The starting design was a minibinder that laid two helices across the strands of its target, a cupin type-2 domain-containing protein from unclassified Candidatus Rokubacteria. All structures and outcomes here were computed by a model, with no experimental check.

Target sequence: MKGVDIKVMSTIELAPDMPGHQLRIRTITFEPGGKVGVHSHKDRPAFAYIREGMLTELRDGGYVKQYKPGDVLTESRDVTHSAENRGKSKLVIVGVDVIKKP

Starting binder sequence: EEEEEEEEEEEEVDSLSLEELRELLKALYNMKKKIEKLLKEGGPDSPSFRRLFKAFKKAIKKFEAELEEREAQ

Folding the sequences together gives this model.
């Protein structure tokens, strides 16, 4: 990742309902030009909420979509994408995902 | 893969200030509202998303309880 800051605001144990898993809540800040490379949500379901700025999402086949403050992305197991801040101001996202414990 | 390398650069905060907790809860409420609308409109509906949303709602309840406790002091 370039030009991206991630702060883990909380991790919550999901035992006994989902043993070995945690809910992770993050604040993700993209400086102008900041980018996260291509990644998959196959084993990491997630929600993303745009708090500030504009997010550009890219997928295969020339897919490009922009999201504005108040928008939510649902990142299901069939999502493989990259994301970037093409704007002139910072982009702030609240991300919520389920991860396996380290 | 890039995701694994990028996740190693994450930093976990020790605790949230009262202001940070309030701001986080506002964002989580907005997320909950939007996700509920998506689910009503035939959005993603899979076992993994249902588990994520259930855990998410429990997290909101936990933060609400923490906020109430801190404001009572």
């Amino acid at each position: 990742m370039k030009g991206v800051d991630i702060k883990v605001m909380s991790t919550i144990e999901l035992a006994p309902d989902m043993p070995g898993h945690q809910l992770r809540i993050r604040t993700i800040t993209f400086e102008p030009g900041g980018k996260v490379g291509v990644h998959s949500h196959k084993d990491r379901p997630a929600f993303a909420y745009i708090r500030e700025g504009m997010l550009t999402e890219l997928r295969d086949g020339g897919y490009v979509k922009q999201y504005k403050p108040g928008d939510v992305l649902t990142e299901s197991r069939d999502v493989t994408h990259s994301a970037e801040n093409r704007g002139k101001s910072k982009l702030v996202i609240v991300g919520v995902d389920v991860i396996k414990k380290p | 893969e890039e995701e694994e390398e990028e996740e190693e650069e994450e930093e976990e905060v020790d605790s949230l200030s009262l202001e940070e907790l309030r701001e986080l809860l506002k964002a989580l409420y907005n997320m909950k509202k939007k996700i509920e609308k998506l689910l009503k409109e035939g959005g993603p509906d899979s076992p993994s998303f249902r588990r994520l949303f259930k855990a998410f709602k429990k997290a909101i309840k936990k933060f609400e309880a923490e906020l109430e406790e801190r404001e009572a002091q």

The binder's Met31, Ile35, Phe49, Leu52, Phe53 and Phe56 covered a hydrophobic patch around the target's Phe47 and Val96. At the polar margins, binder Asn30 hydrogen-bonded to target Tyr49, and binder Lys58 formed a salt bridge with target Asp17. Each variant was compared with the working design, the best found up to that point. Substitutions always refer to the binder.

The first variant carried A27S, in the first helix, where alanine lay against target Tyr49. The result was a predicted gain, and Ser27 entered the working design. Serine kept the tyrosine contact and added a hydrogen bond to target Arg51, while binder Glu23 and Leu24 made new contacts with target Arg51 and Ile25, respectively. A hydroxyl probably suited this site because it offered a polar partner with little extra bulk.

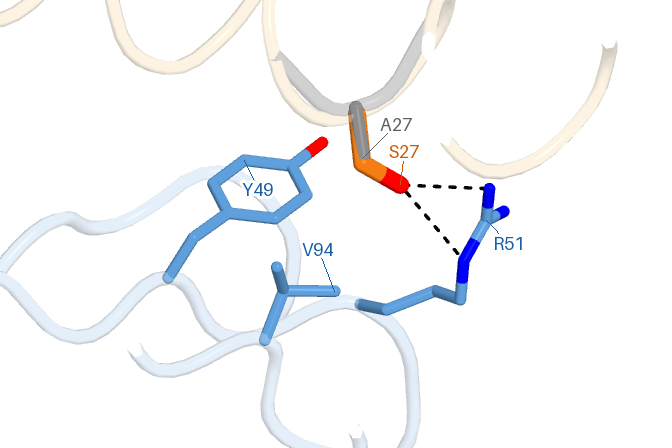
A27S is shown with target Tyr49, Arg51 and Val94, the old side chain in gray, the new one in orange and target residues in blue. Here and below, any dashes link polar atoms that lie close in one sampled model; some don't hold up in repeat predictions, and the text doesn't count them.

L16I altered a loop leucine that rested on target Met9. Predicted binding was essentially unchanged, and leucine stayed. Isoleucine also reached Met9, suggesting that either hydrophobic shape served. The binder shifted, with its Glu10 touching target Val8 and its Glu11 hydrogen-bonding to that residue through the backbone, but without net benefit.

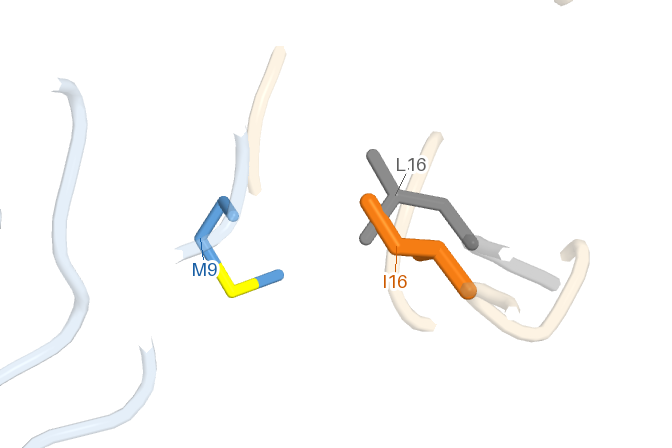
L16I is shown beside target Met9.

E12Q and K62L were tried together. Glu12, in the N-terminal loop, had no consistent partner, while Lys62 in the second helix leaned on target Ile12. The pair was predicted to be harmless but no improvement, and was set aside. Gln12 grazed target Met9, Leu62 kept the Ile12 contact, and binder Lys58 lost its salt bridge. Leucine may simply have replaced the hydrocarbon part of lysine.

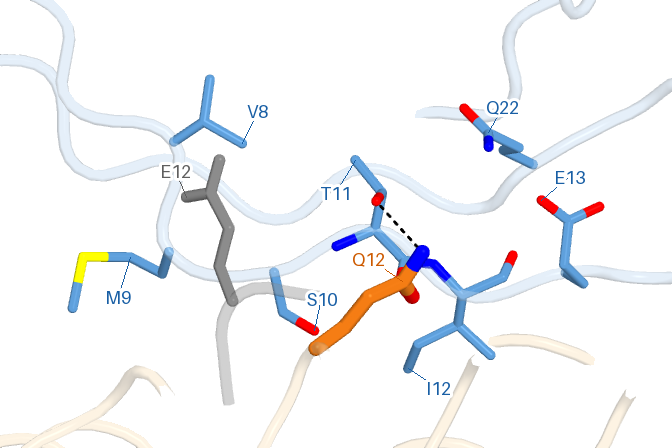
E12Q is shown with the target stretch from Val8 to Glu13, along with Gln22.

Another variant combined E5A, E12Q, F49L and A55H. Neither loop glutamate had a lasting contact. In the second helix, Phe49 touched target Phe47 and Thr74, and Ala55 touched target Leu14 and Leu23. This combination was expected to enhance affinity, and all four substitutions were carried forward.

The binder repositioned, bringing its Gln12 against target Val8 and its Glu10 against Ile6 and Val8, while Ala5 remained unengaged. Leu49 met target Phe47 and Ser76. His55 retained alanine's neighbors and added a hydrogen bond to target Asp17, a plausible advantage where hydrophobic surface bordered a charge. Against this, binder Glu20 and Lys58 lost salt bridges, and binder Glu9 approached the like-charged target Asp5. No single substitution could be credited.

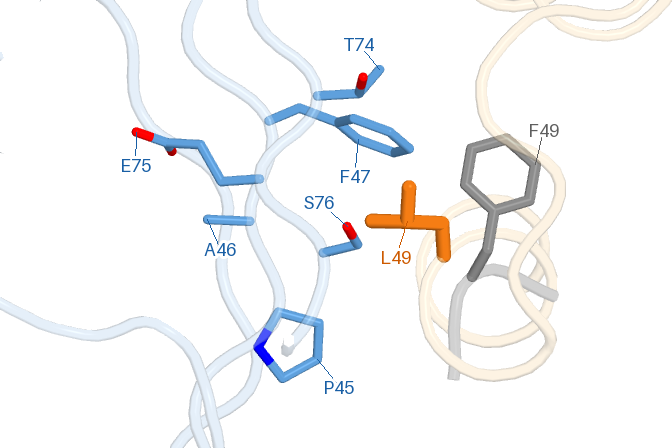
F49L is shown among target Pro45, Ala46, Phe47, Thr74, Glu75 and Ser76.

E1G and P44L changed the N-terminal residue, which brushed target His39, and a proline between the helices, which brushed target Thr74. Predicted binding was stronger, so both joined the working design. Gly1 had no regular partner, but Leu44 settled against Thr74. Binder Ser48 gained contact with target Arg77, binder Leu49 reached Pro45 and Glu75, and Glu9 no longer crowded the target's Asp5. Closer packing or reduced repulsion might have helped, though the substitutions were not tested separately.

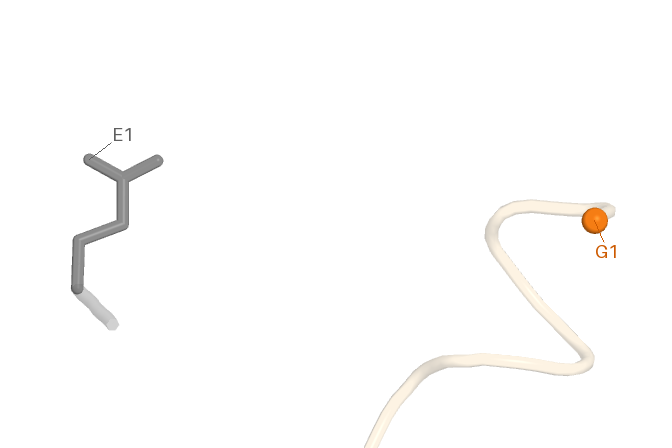
E1G is shown with the old binder laid onto the new pose and no target residue near enough to draw.

L24I changed the branching of a first-helix residue lying against target Ile25. Its predicted effect was neutral, and it was not kept. Isoleucine additionally touched target Met9 and Val94, and binder Leu28 reached Ile25. More contacts did not mean a better design, perhaps because leucine already covered this surface adequately.

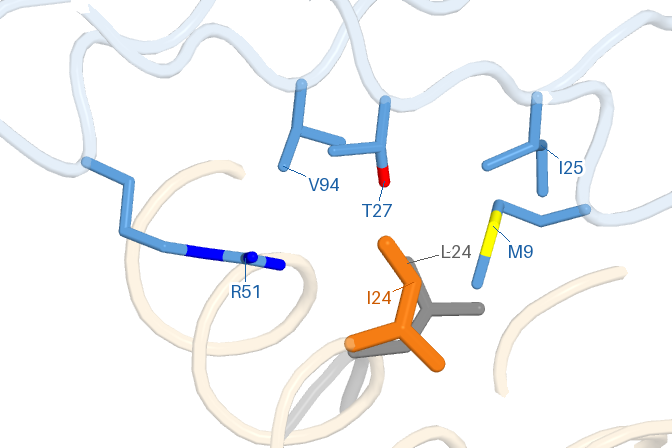
L24I is shown with target Met9, Ile25, Thr27, Arg51 and Val94.

N30D put a charge on the residue that touched and hydrogen-bonded to target Tyr49. The substitution was predicted to be harmless, without earning a place in the working design. Aspartate preserved both interactions, probably because either side chain can accept a hydrogen bond from tyrosine. Binder Lys34 gained a hydrogen bond to the backbone of target Gly70, while binder Met31 lost contact with Phe47.

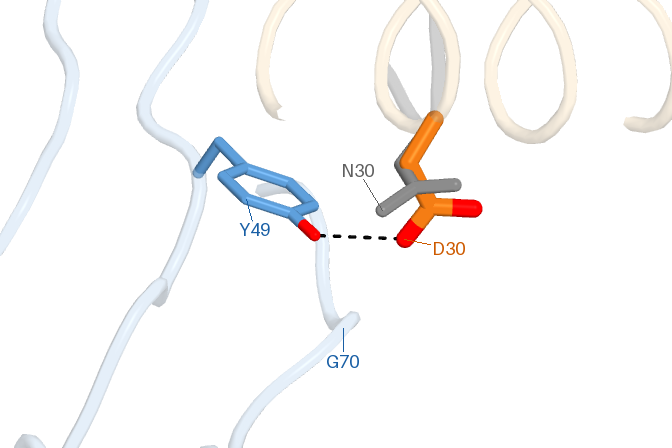
N30D is shown beside target Tyr49 and Gly70.

S46D came paired with A59T. The loop serine skimmed target Ser76, and the second-helix alanine lay just within reach of target Ile12, Leu23 and Ile25. There was no clear predicted gain or loss, and neither was adopted. Asp46 contacted Ser76 and hydrogen-bonded to the backbone of target Arg77, Thr59 met Ile12, and binder Leu52 reached Leu23. These additions may have been offset by the loss of a salt bridge between binder Lys54 and target Asp17.

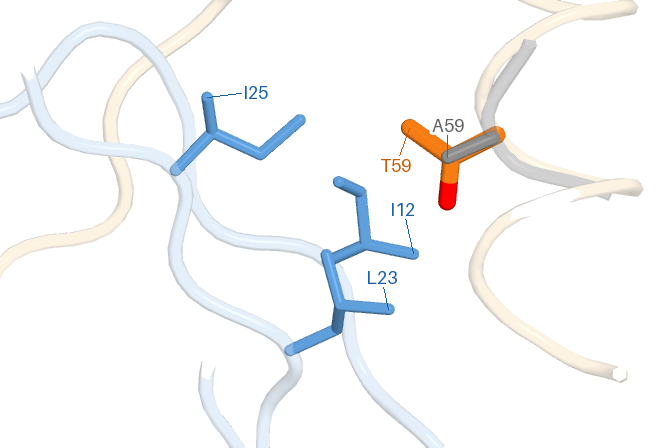
A59T is shown with target Ile12, Leu23 and Ile25.

E23R reversed the charge of a first-helix glutamate that lay against target Arg51 and formed a salt bridge with it. Predicted binding stayed about level, and glutamate was retained. The new arginine still touched Arg51 despite their like charges. The salt bridge therefore seemed dispensable, perhaps because water can screen charges at an interface edge.

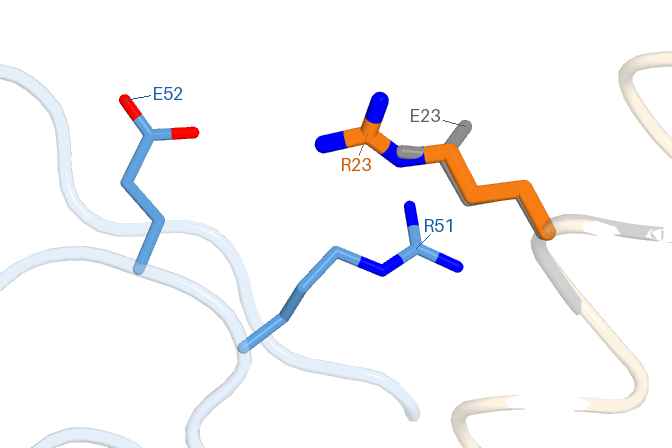
E23R is shown beside target Arg51 and Glu52.

L28E replaced a first-helix leucine that only lightly touched target Val94 and Val96. The predicted loss was large, and the variant was rejected. The model could no longer place the binder reliably, so new contacts could not be read. A carboxylate beside those valines would probably be costly to strip of water, and the leucine may also have supported the binder's own fold.

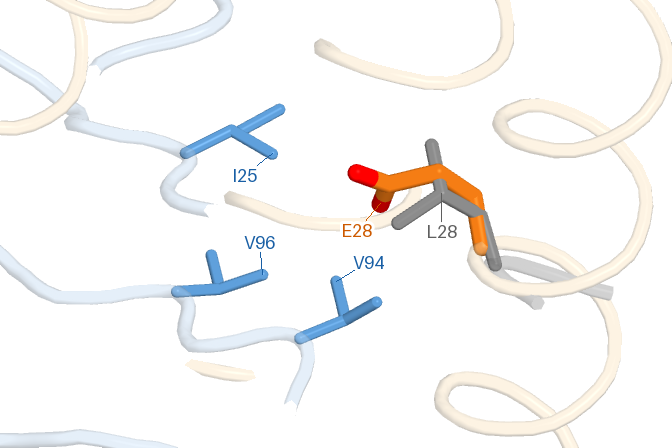
L28E is shown with target Ile25, Val94 and Val96, the variant laid onto the earlier design's pose.

S46D was then tried alone, at the serine that skimmed target Ser76. It left expected affinity much the same and was not adopted. Aspartate again touched Ser76 and hydrogen-bonded to the Arg77 backbone, but binder Ser48 lost its Arg77 contact and Lys54 its salt bridge. The loop appeared to trade one set of interactions for another.

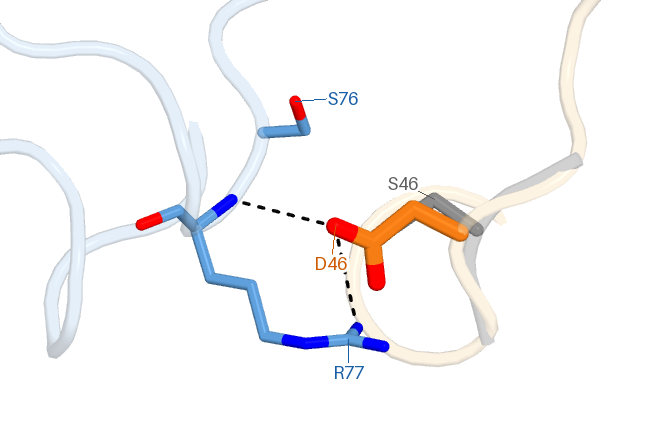
S46D is shown beside target Ser76 and Arg77.

F53Y added a hydroxyl to a second-helix ring resting on target Phe47. The change was predicted to be neither helpful nor harmful, so phenylalanine remained. Tyrosine kept the ring contact, which probably explained the tolerance. Binder Lys62 gained contact with target Ile12, while binder Leu49 withdrew from Pro45, Phe47 and Thr74.

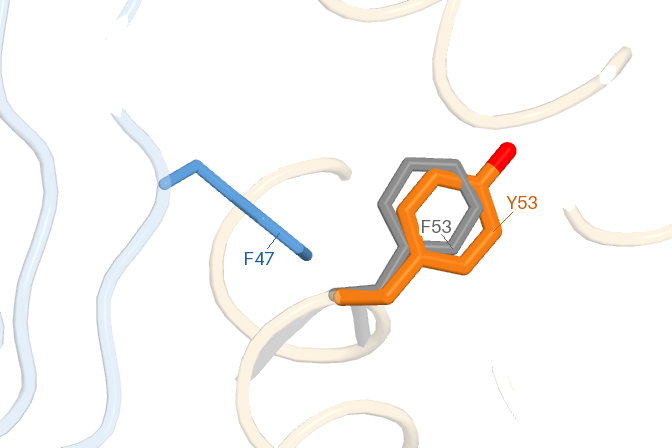
F53Y is shown against target Phe47.

E23R and A59T were next combined, replacing the glutamate paired with target Arg51 and the alanine near target Ile12, Leu23 and Ile25. Predicted binding hardly moved, and the working design stood. Arg23 again lay beside Arg51, Thr59 touched Ile12, and binder Leu52 reached Leu23, while Lys54 lost its salt bridge. Threonine thus seemed to fit in both pairings without adding much.

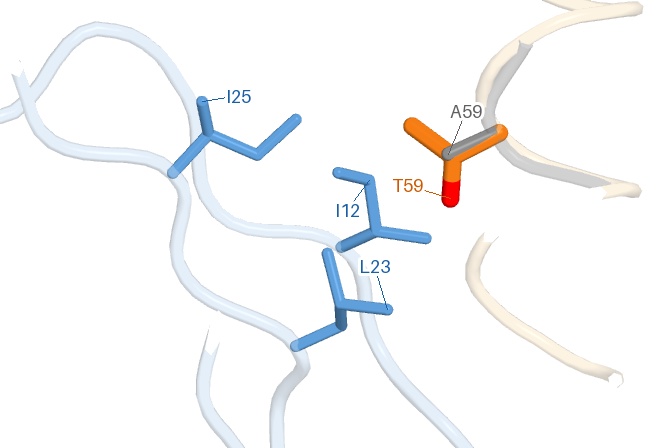
A59T is shown near target Ile12, Leu23 and Ile25.

E8D and V13L altered the N-terminal loop. Glu8 grazed target Met1, while Val13 touched target Val8 and Met9 and shared a backbone hydrogen bond with Val8. The predicted outcome was neutral, and neither was kept. Asp8 had no stable partner, Leu13 merely brushed target Ser10, and binder Phe63 gained contact with Ile12. The contacts did not explain why losing Val13's interactions cost so little.

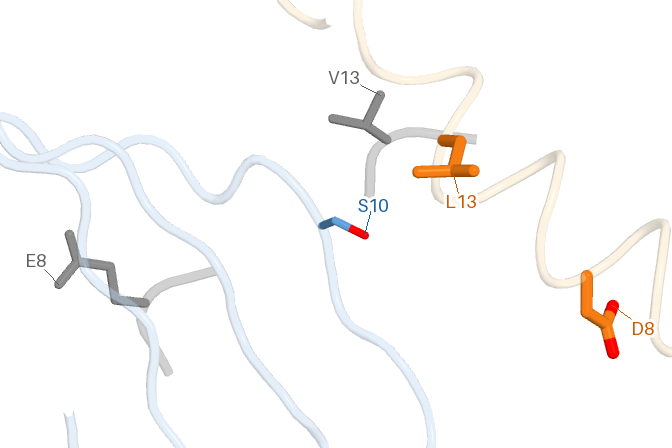
V13L and E8D are shown with target Ser10, the old binder laid onto the new pose.

E8Q, E11Q, S27G and I35D made up another variant. Glu8 grazed target Met1, and Glu11 formed backbone hydrogen bonds with target Ile6 and Val8. Ser27 touched target Tyr49 and hydrogen-bonded to Arg51, while Ile35 rested on target Phe47 and Val72. The set was expected to reduce affinity sharply and was discarded. No trustworthy arrangement of the complex emerged. Aspartate on the hydrophobic patch was a likely cause, but glycine also removed a hydroxyl and could have loosened the helix, so the blame could not be assigned.

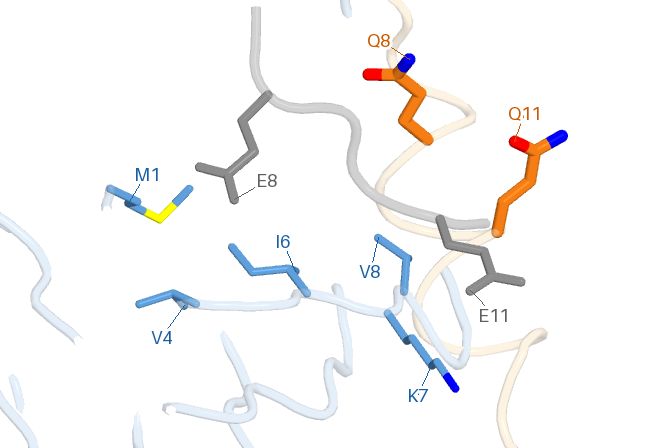
E11Q and E8Q are shown with target Met1, Val4, Ile6, Lys7 and Val8, the variant laid onto the earlier design's pose.

E23A and F56Y changed the glutamate paired with target Arg51 and a second-helix phenylalanine lying on target Val96. Predicted binding was far weaker, and both were rejected. Ala23 scarcely reached Arg51, and although Tyr56 still touched Val96, the binder shifted, losing Leu49's contact with target Thr74 and Lys54's salt bridge. Since E23R had been tolerated, losing the Arg51 salt bridge was an unlikely explanation by itself. Burying tyrosine's hydroxyl may have been costly, though the shorter side chain at position 23 could also have mattered.

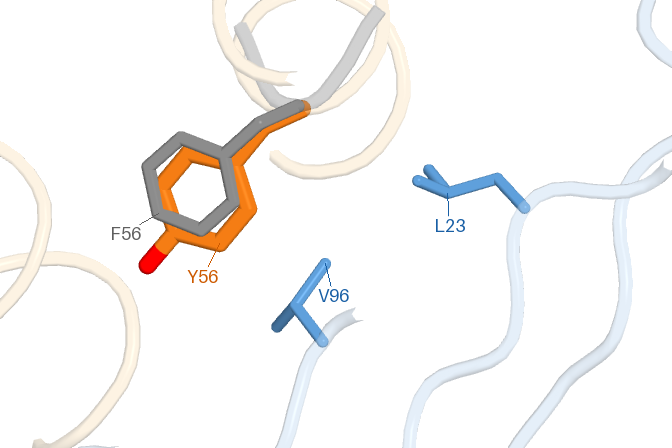
F56Y is shown with target Leu23 and Val96.

The best design overall carried E1G, E5A, E12Q, A27S, P44L, F49L and A55H. It had a confidently modelled interface and a large predicted gain over the start.

Final binder sequence: GEEEAEEEEEEQVDSLSLEELRELLKSLYNMKKKIEKLLKEGGLDSPSLRRLFKHFKKAIKKFEAELEEREAQ

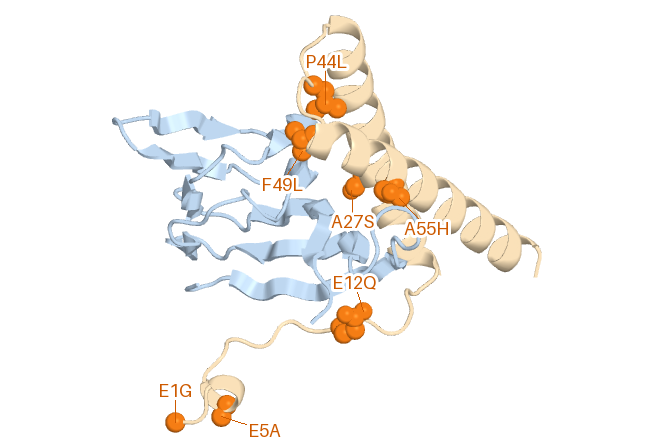
The whole final complex is shown with the target in pale blue, the binder in pale orange and side chains that differ from the start as orange spheres.

For this target, the predictions favored a hydrophobic center, with binder Met31, Ile35, Leu49, Leu52, Phe53 and Phe56 covering the surface around target Phe47 and Val96, and Leu24 and Leu28 alongside. At the rim, they favored a small hydroxyl at binder position 27 for target Arg51 and accepted either asparagine or aspartate at 30 for Tyr49. Histidine at 55, facing target Asp17, and leucine at 44, against Thr74, belonged to improved variants, though neither was tested alone. The binder's N-terminal loop contributed backbone hydrogen bonds to target Ile6 and Val8, and its Glu10 formed salt bridges with Arg24 and Arg26.

Isoleucine at binder position 16 or 24, arginine at 23 and tyrosine at 53 were tolerated without predicted benefit. The predictions argued most clearly against an acidic side chain at 28 and, less certainly because other substitutions came with them, against aspartate at 35, glycine at 27, alanine at 23 and tyrosine at 56.